# Reading the interface between a minibinder and a Duganella DUF2384 protein

The target is a DUF2384 domain-containing protein from Duganella: MCNDEDYRAARERTIKKMLNMCEWLTHDALVERIGQPWAEEAIVQWETEQRIFSIPSEDGKLYPRFQFDETMKPVLVIKDILALLAKDDSIAIAAWFIFKNGWIEKIVDGKIVSVAPMHALEDREAVLAAARNERGTHFA

The starting design is a 79-residue minibinder: MEVKSVKILPPSGYKLYYVAEVDGKVYVLRVDLFGPPNTKKLFLYNPDDEDDLEEIKDKEEAKKIAKAILEFIEKKKSQ

Predicted starting complex, target first:
Amino acid sequence: MCNDEDYRAARERTIKKMLNMCEWLTHDALVERIGQPWAEEAIVQWETEQRIFSIPSEDGKLYPRFQFDETMKPVLVIKDILALLAKDDSIAIAAWFIFKNGWIEKIVDGKIVSVAPMHALEDREAVLAAARNERGTHFA
Amino acid sequence: MEVKSVKILPPSGYKLYYVAEVDGKVYVLRVDLFGPPNTKKLFLYNPDDEDDLEEIKDKEEAKKIAKAILEFIEKKKSQ
């Protein structure tokens, strides 16, 4: 198959890179970090309401730390982003947040640079605009 | 249509890029590594401005060219 092996190898390497680009919490680590008796119920509710997402791993679900605020509650804009992305593949969702996005720019040391959505969540308008622009003229 | 060459670039972010010469024109085929199966975009390289890529928005045209590019790579590897 044309480049099936190259495509799969690139995919595997990129997943490994992604796992090193931010902090990830196992379910148990997330429960411990919340540190409240209601933590397990809250996590289930937040996932059901699509206020957070997780990716599968050999150790169970992994939750990216960036989707929680300093009090370990979901960052409010995450739900709106997830609704706009409307992706079924959680790895694709994670990749969108973690890699630099050309629709999100900041000035750093006098230079315009692209920023990953996970680093721009405080700029609600910018990340929502980038999520809307994720739609395009893709073909299968 | 005649595919003369295809180069696979290292991944950039979560995207894989193929640069191809097809019927005297240079195209860039971009494939998302994640998401719905085989999510692709095709761009035409502007020979007068290498930073200027024109997206081929006609899906049937883009599919035809992309198929030729990918088949070229598959044929080359089977040799």
């Amino acid at each position: 198959m044309c480049n099936d092996e190259d495509y799969r190898a690139a995919r595997e390497r990129t997943i490994k890179k992604m796992l090193n680009m931010c902090e990830w919490l196992t379910h148990d680590a997330l429960v411990e970090r919340i540190g409240q008796p209601w933590a397990e119920e809250a996590i289930v509710q937040w996932e059901t309401e699509q206020r957070i997402f997780s990716i599968p791993s050999e150790d169970g679900k992994l939750y990216p730390r960036f989707q929680f605020d300093e009090t370990m509650k979901p960052v409010l804009v995450i739900k709106d982003i997830l609704a706009l992305l409307a992706k079924d593949d959680s790895i694709a969702i994670a990749a969108w947040f973690i890699f630099k996005n050309g629709w999100i720019e900041k000035i750093v040391d006098g230079k315009i640079v692209s920023v990953a959505p996970m680093h721009a969540l405080e700029d609600r308008e910018a990340v929502l605009a980038a999520a809307r622009n994720e739609r395009g003229t893709h073909f299968a | 249509m005649e595919v003369k060459s295809v180069k696979i670039l290292p991944p950039s972010g979560y995207k894989l890029y193929y640069v191809a010469e097809v019927d005297g024109k240079v195209y860039v085929l971009r494939v998302d590594l994640f998401g719905p199966p085989n999510t692709k975009k095709l761009f035409l390289y502007n020979p007068d401005d290498e930073d200027d890529l024109e997206e081929i928005k006609d899906k049937e045209e883009a599919k035809k060219i992309a198929k030729a590019i990918l088949e070229f790579i598959e044929k080359k590897k089977s040799q």

At the outset, binder loops rest against target helices around Y7, R11 and A95, while binder strands and a helix meet the target's tail, G136 to A140. Every structure and outcome here is computed, and none has been measured. Each mutant is compared with the baseline, the best design up to that point.

## The helical face and the tail

What does Y14→L/K40→V do? This mutant ranks worse, so the starting design stays. The binder's loop residue Y14 lies against target A95 and F99, and its strand residue K40 pairs backbone to backbone with target F139. The mutant cannot be placed reliably on the target, and neither change can be blamed alone.

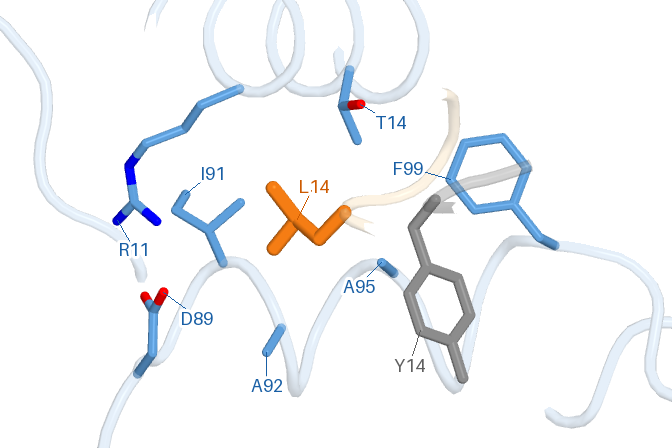
Y14→L near target A95 and F99, with the old side chain gray, the new one orange and target residues blue. Dashes in these pictures mark polar contacts in a single prediction; only those that persist from model to model count as bonds in the text.

How does K41→R/K57→T fare? It ranks far better and becomes the baseline. On the binder's fourth strand, K41 touched target G136 and H138; arginine keeps H138 and hydrogen-bonds to the target's N133 backbone. Binder loop position 57, previously unengaged, now meets target T137, and binder R30 gains a salt bridge with target E134. Arginine's reach may help, but the changes share the credit.

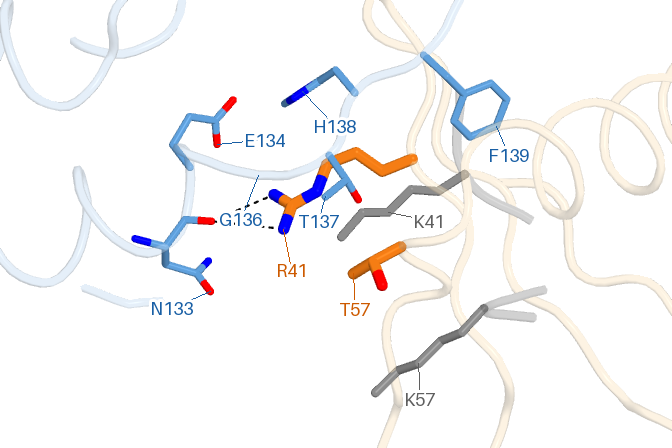
K41→R/K57→T beside target N133, T137 and H138.

What about F34→V, in a binder loop? It is expected to enhance affinity and is carried forward. Valine keeps target I91, A92 and A95 but gives up side-chain contact with R11, T14 and I15. Backbone hydrogen bonds shift: binder G35 trades target D89 for R11, replacing binder L33 there, and binder N38 gains one to target Y7. The smaller side chain may let the loop settle more comfortably.

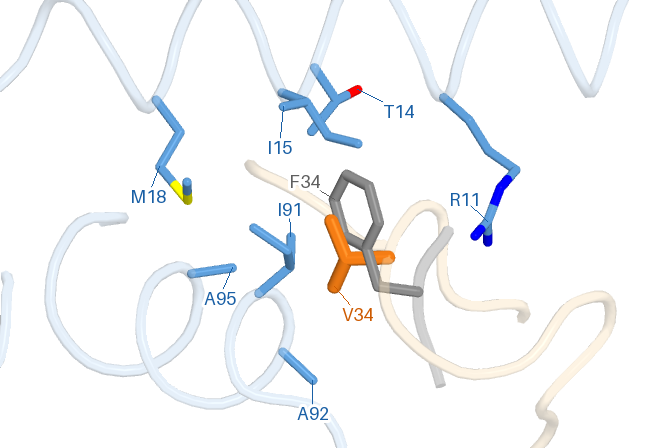
F34→V among target R11, I91, A92 and A95.

Where does S12→Y land? It scores above the baseline and is kept. Serine at this binder loop position had no lasting partner. Tyrosine lies against target K100 and G102 and hydrogen-bonds to target S114 and the G102 backbone. Its ring seems to span a gap that serine cannot.

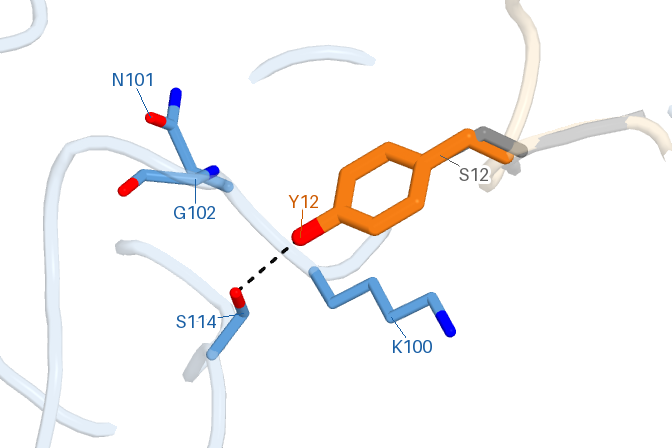
S12→Y with target K100, G102 and S114.

## Around the target's H138 and F139

What follows from K40→L? The mutant ranks far worse. Leucine preserves both the backbone pairing and the contact with target F139, so its own contacts do not explain the drop. Elsewhere, binder K59 lets go of target H138 and F139, and binder D32 loses its hydrogen bond to target Y7, suggesting a wider shift.

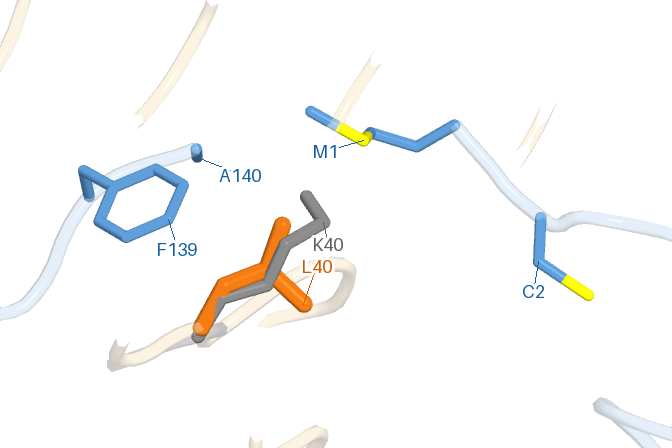
K40→L near target F139 and A140.

How does Y14→F/A62→E compare? It scores far below the baseline. Binder Y14 had touched target A95, W96 and F99, and A62, on the binder's helix, sat against target F139; the mutant has no dependable placement. Losing a hydroxyl could matter, as could pushing a carboxylate against an aromatic ring, but the effects cannot be separated.

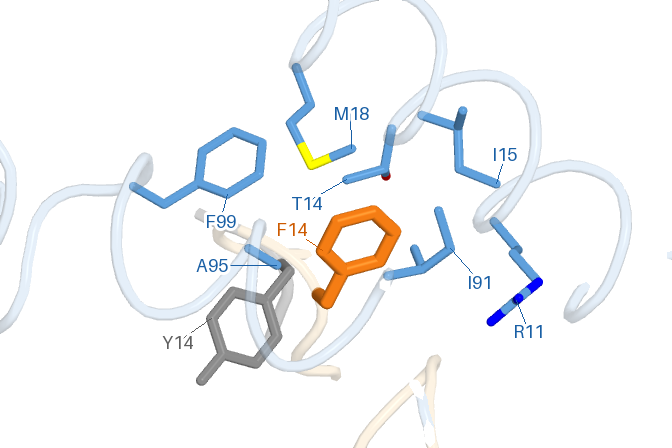
Y14→F near target I91, A95 and F99.

What happens with R41→H? This is expected to be a far weaker binder. Histidine touches target G136 and H138 and bonds to the target's T137 backbone instead of N133. The salt bridge from binder R30 to target E134 also disappears. Arginine probably suits this spot because its long, branched-tip side chain can donate hydrogen bonds where lysine and histidine do not.

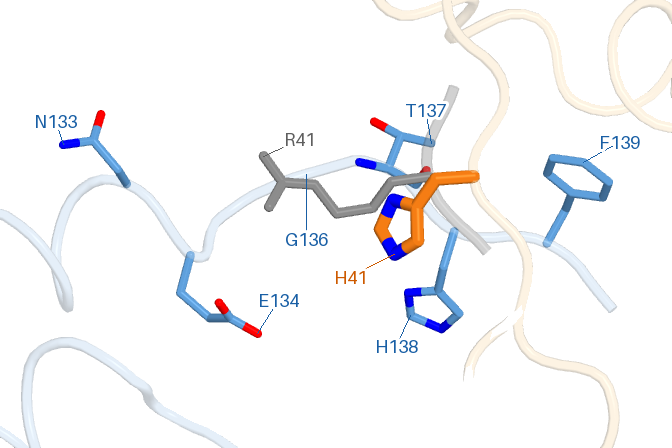
R41→H beside target N133, T137 and H138.

And K40→S/E55→I? The pair ranks far worse. In the baseline, binder K40 pairs with target F139, while E55, on the binder's fifth strand, touches target G136 and T137 and bonds to the latter's backbone. Both holds on the tail are altered together, and the modelled complex is too uncertain to show which matters.

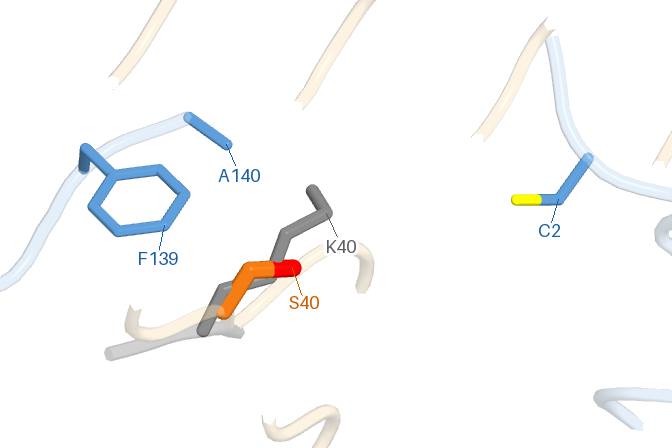
K40→S near target C2, F139 and A140.

## The binder's central loop and fifth strand

How does the target take L33→I? The change is expected to reduce affinity. Leucine in this binder loop spans target Y7, A10, R11 and T14, whereas isoleucine reaches only A10 and R11. Binder N38 also loses its bond to target Y7. Branching next to the backbone probably fits this helix surface less well.

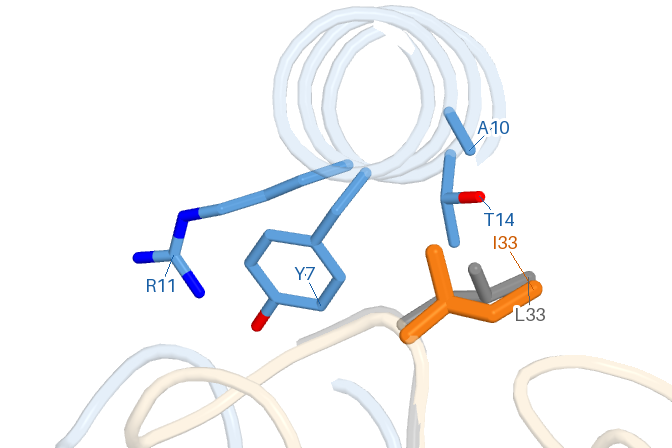
L33→I against target Y7, A10, R11 and T14.

What comes of E55→Q? It scores far below the baseline. Glutamine retains glutamate's contacts with target G136 and T137, hydrogen bond included. However, binder R41 moves from the target's N133 backbone to E134 and nears the like-charged target K87, while binder K59 loses its bond to target H138. The negative charge may help position these basic binder residues.

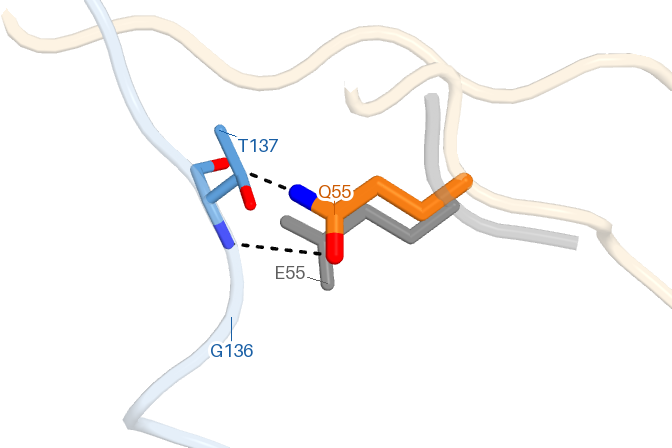
E55→Q beside target G136 and T137.

Where does V34→F/N38→F rank? Far worse than the baseline. Binder V34 touched only target A95, whereas phenylalanine again spreads across the helices. Binder F38 meets target D4, Y7 and R8 but lacks asparagine's backbone bond to Y7, and binder D32 and G35 lose their backbone bonds too. Added bulk seems a poor trade for the loop's hydrogen bonds, though position 38 is not tested alone.

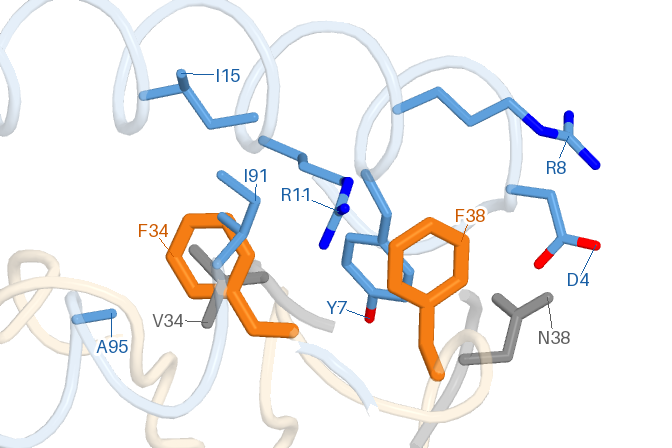
V34→F/N38→F among target D4, Y7, R8, R11 and A95.

What is the effect of E55→S? It is expected to reduce affinity greatly. Serine, short and neutral, keeps no regular contact with target G136 or T137. As with glutamine, binder R41 approaches target K87 and binder K59 loses its bond to target H138.

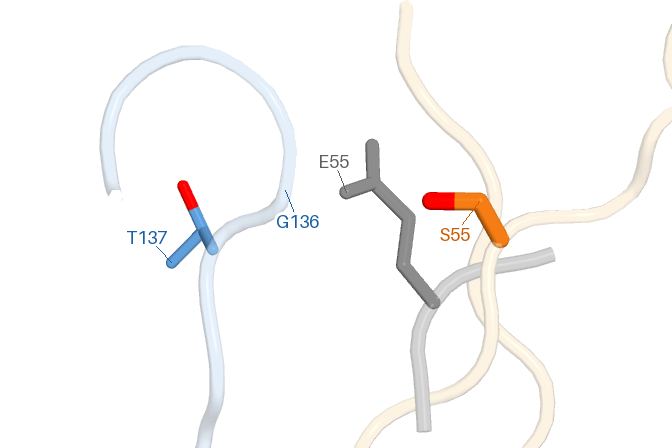
E55→S beside target G136 and T137.

## The tail and the target loop at G102

How does K63→A turn out? It ranks worse. Alanine on the binder's helix still touches target F139, as lysine did, so there is no clear local explanation. Farther away, binder L33 loses target R11 and binder L70 loses target M1.

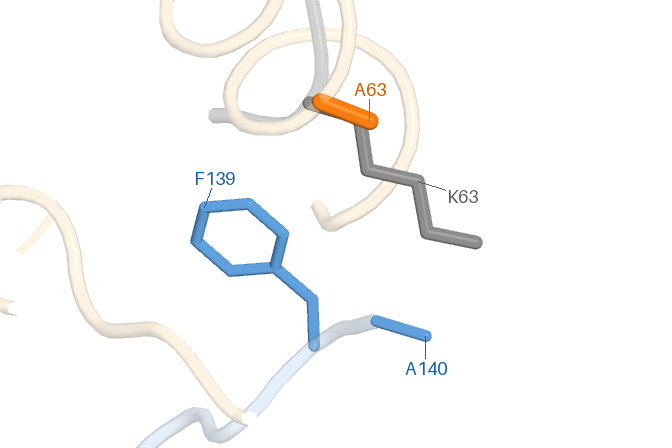
K63→A near target F139 and A140.

What does Y12→K/R30→E bring? This mutant is expected to be a much weaker binder. Binder K12 keeps none of tyrosine's contacts with target K100, G102 and S114. On the binder's third strand, E30 forfeits the salt bridge to target E134, although binder K15 picks one up. Either loss could contribute.

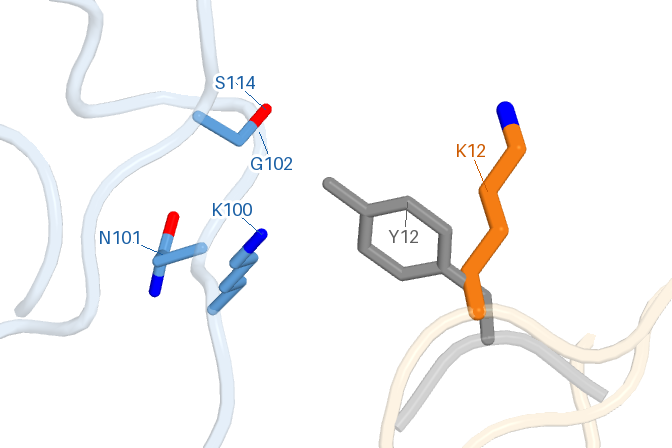
Y12→K with target K100, G102 and S114.

How about E55→L? It ranks far worse. Leucine still touches target G136 and T137, but its side chain cannot hydrogen-bond, and binder R41 again drifts toward target K87. Glutamine, serine and leucine all lack the negative charge, making that the likeliest common cause.

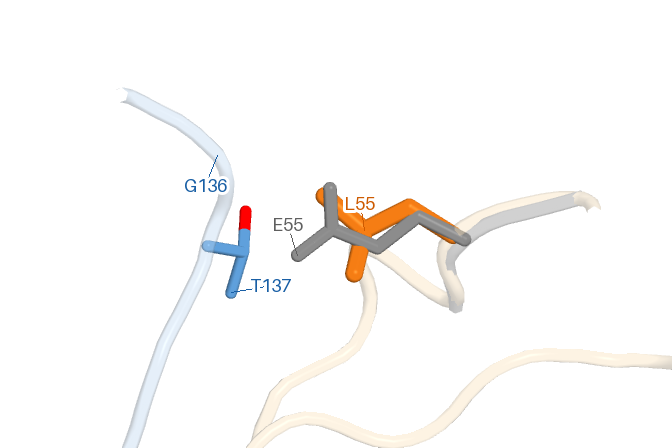
E55→L beside target G136 and T137.

What does K40→R yield? It scores below the baseline. Arginine keeps the pairing with target F139 and adds contact with A140, yet binder L33 loses target A10 and R11, and binder N38 loses its bond to target Y7. The drop is milder than with leucine, so charge may help, though lysine's shape also seems to count.

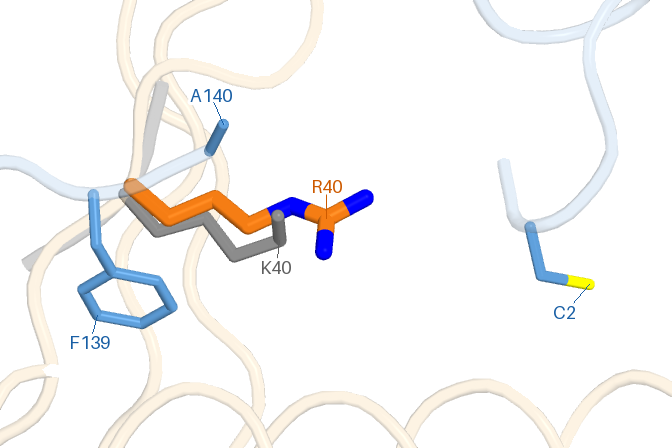
K40→R near target C2, F139 and A140.

## The whole interface

The best design carries S12→Y/F34→V/K41→R/K57→T, ranks far better than the start and has a confidently predicted interface: MEVKSVKILPPYGYKLYYVAEVDGKVYVLRVDLVGPPNTKRLFLYNPDDEDDLEEITDKEEAKKIAKAILEFIEKKKSQ

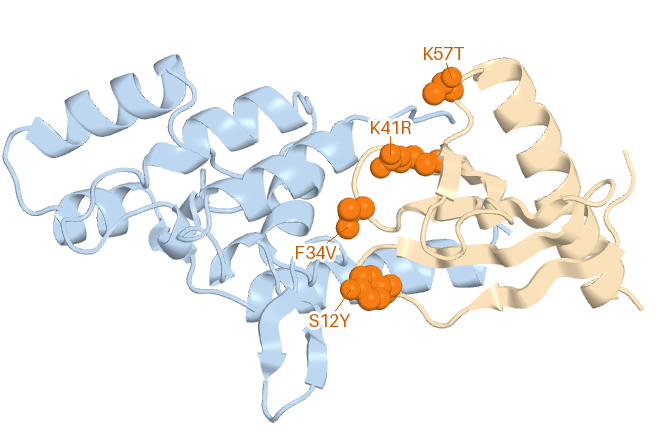
The final complex, with the target pale blue, the binder pale orange and side chains that differ from the start as orange spheres.

Along the target's tail, the predictions favor charged binder residues: lysine at 40, pairing with target F139; arginine at 41, reaching target N133; and glutamate at 55, by target T137. Binder R30 complements target E134, while the binder's helix cradles target F139 with K59, A62, K63 and A66. Binder T57 is retained, but has no steady contact in the final model.

On the target's helices, they favor binder leucine at 33 and a compact valine at 34, in a loop that keeps its backbone hydrogen bonds, with Y14 alongside. By target G102 and S114, they favor tyrosine at binder position 12. They argue against neutralizing binder E55, replacing K40 or R41, trimming K63 to alanine and crowding the central loop with aromatic rings.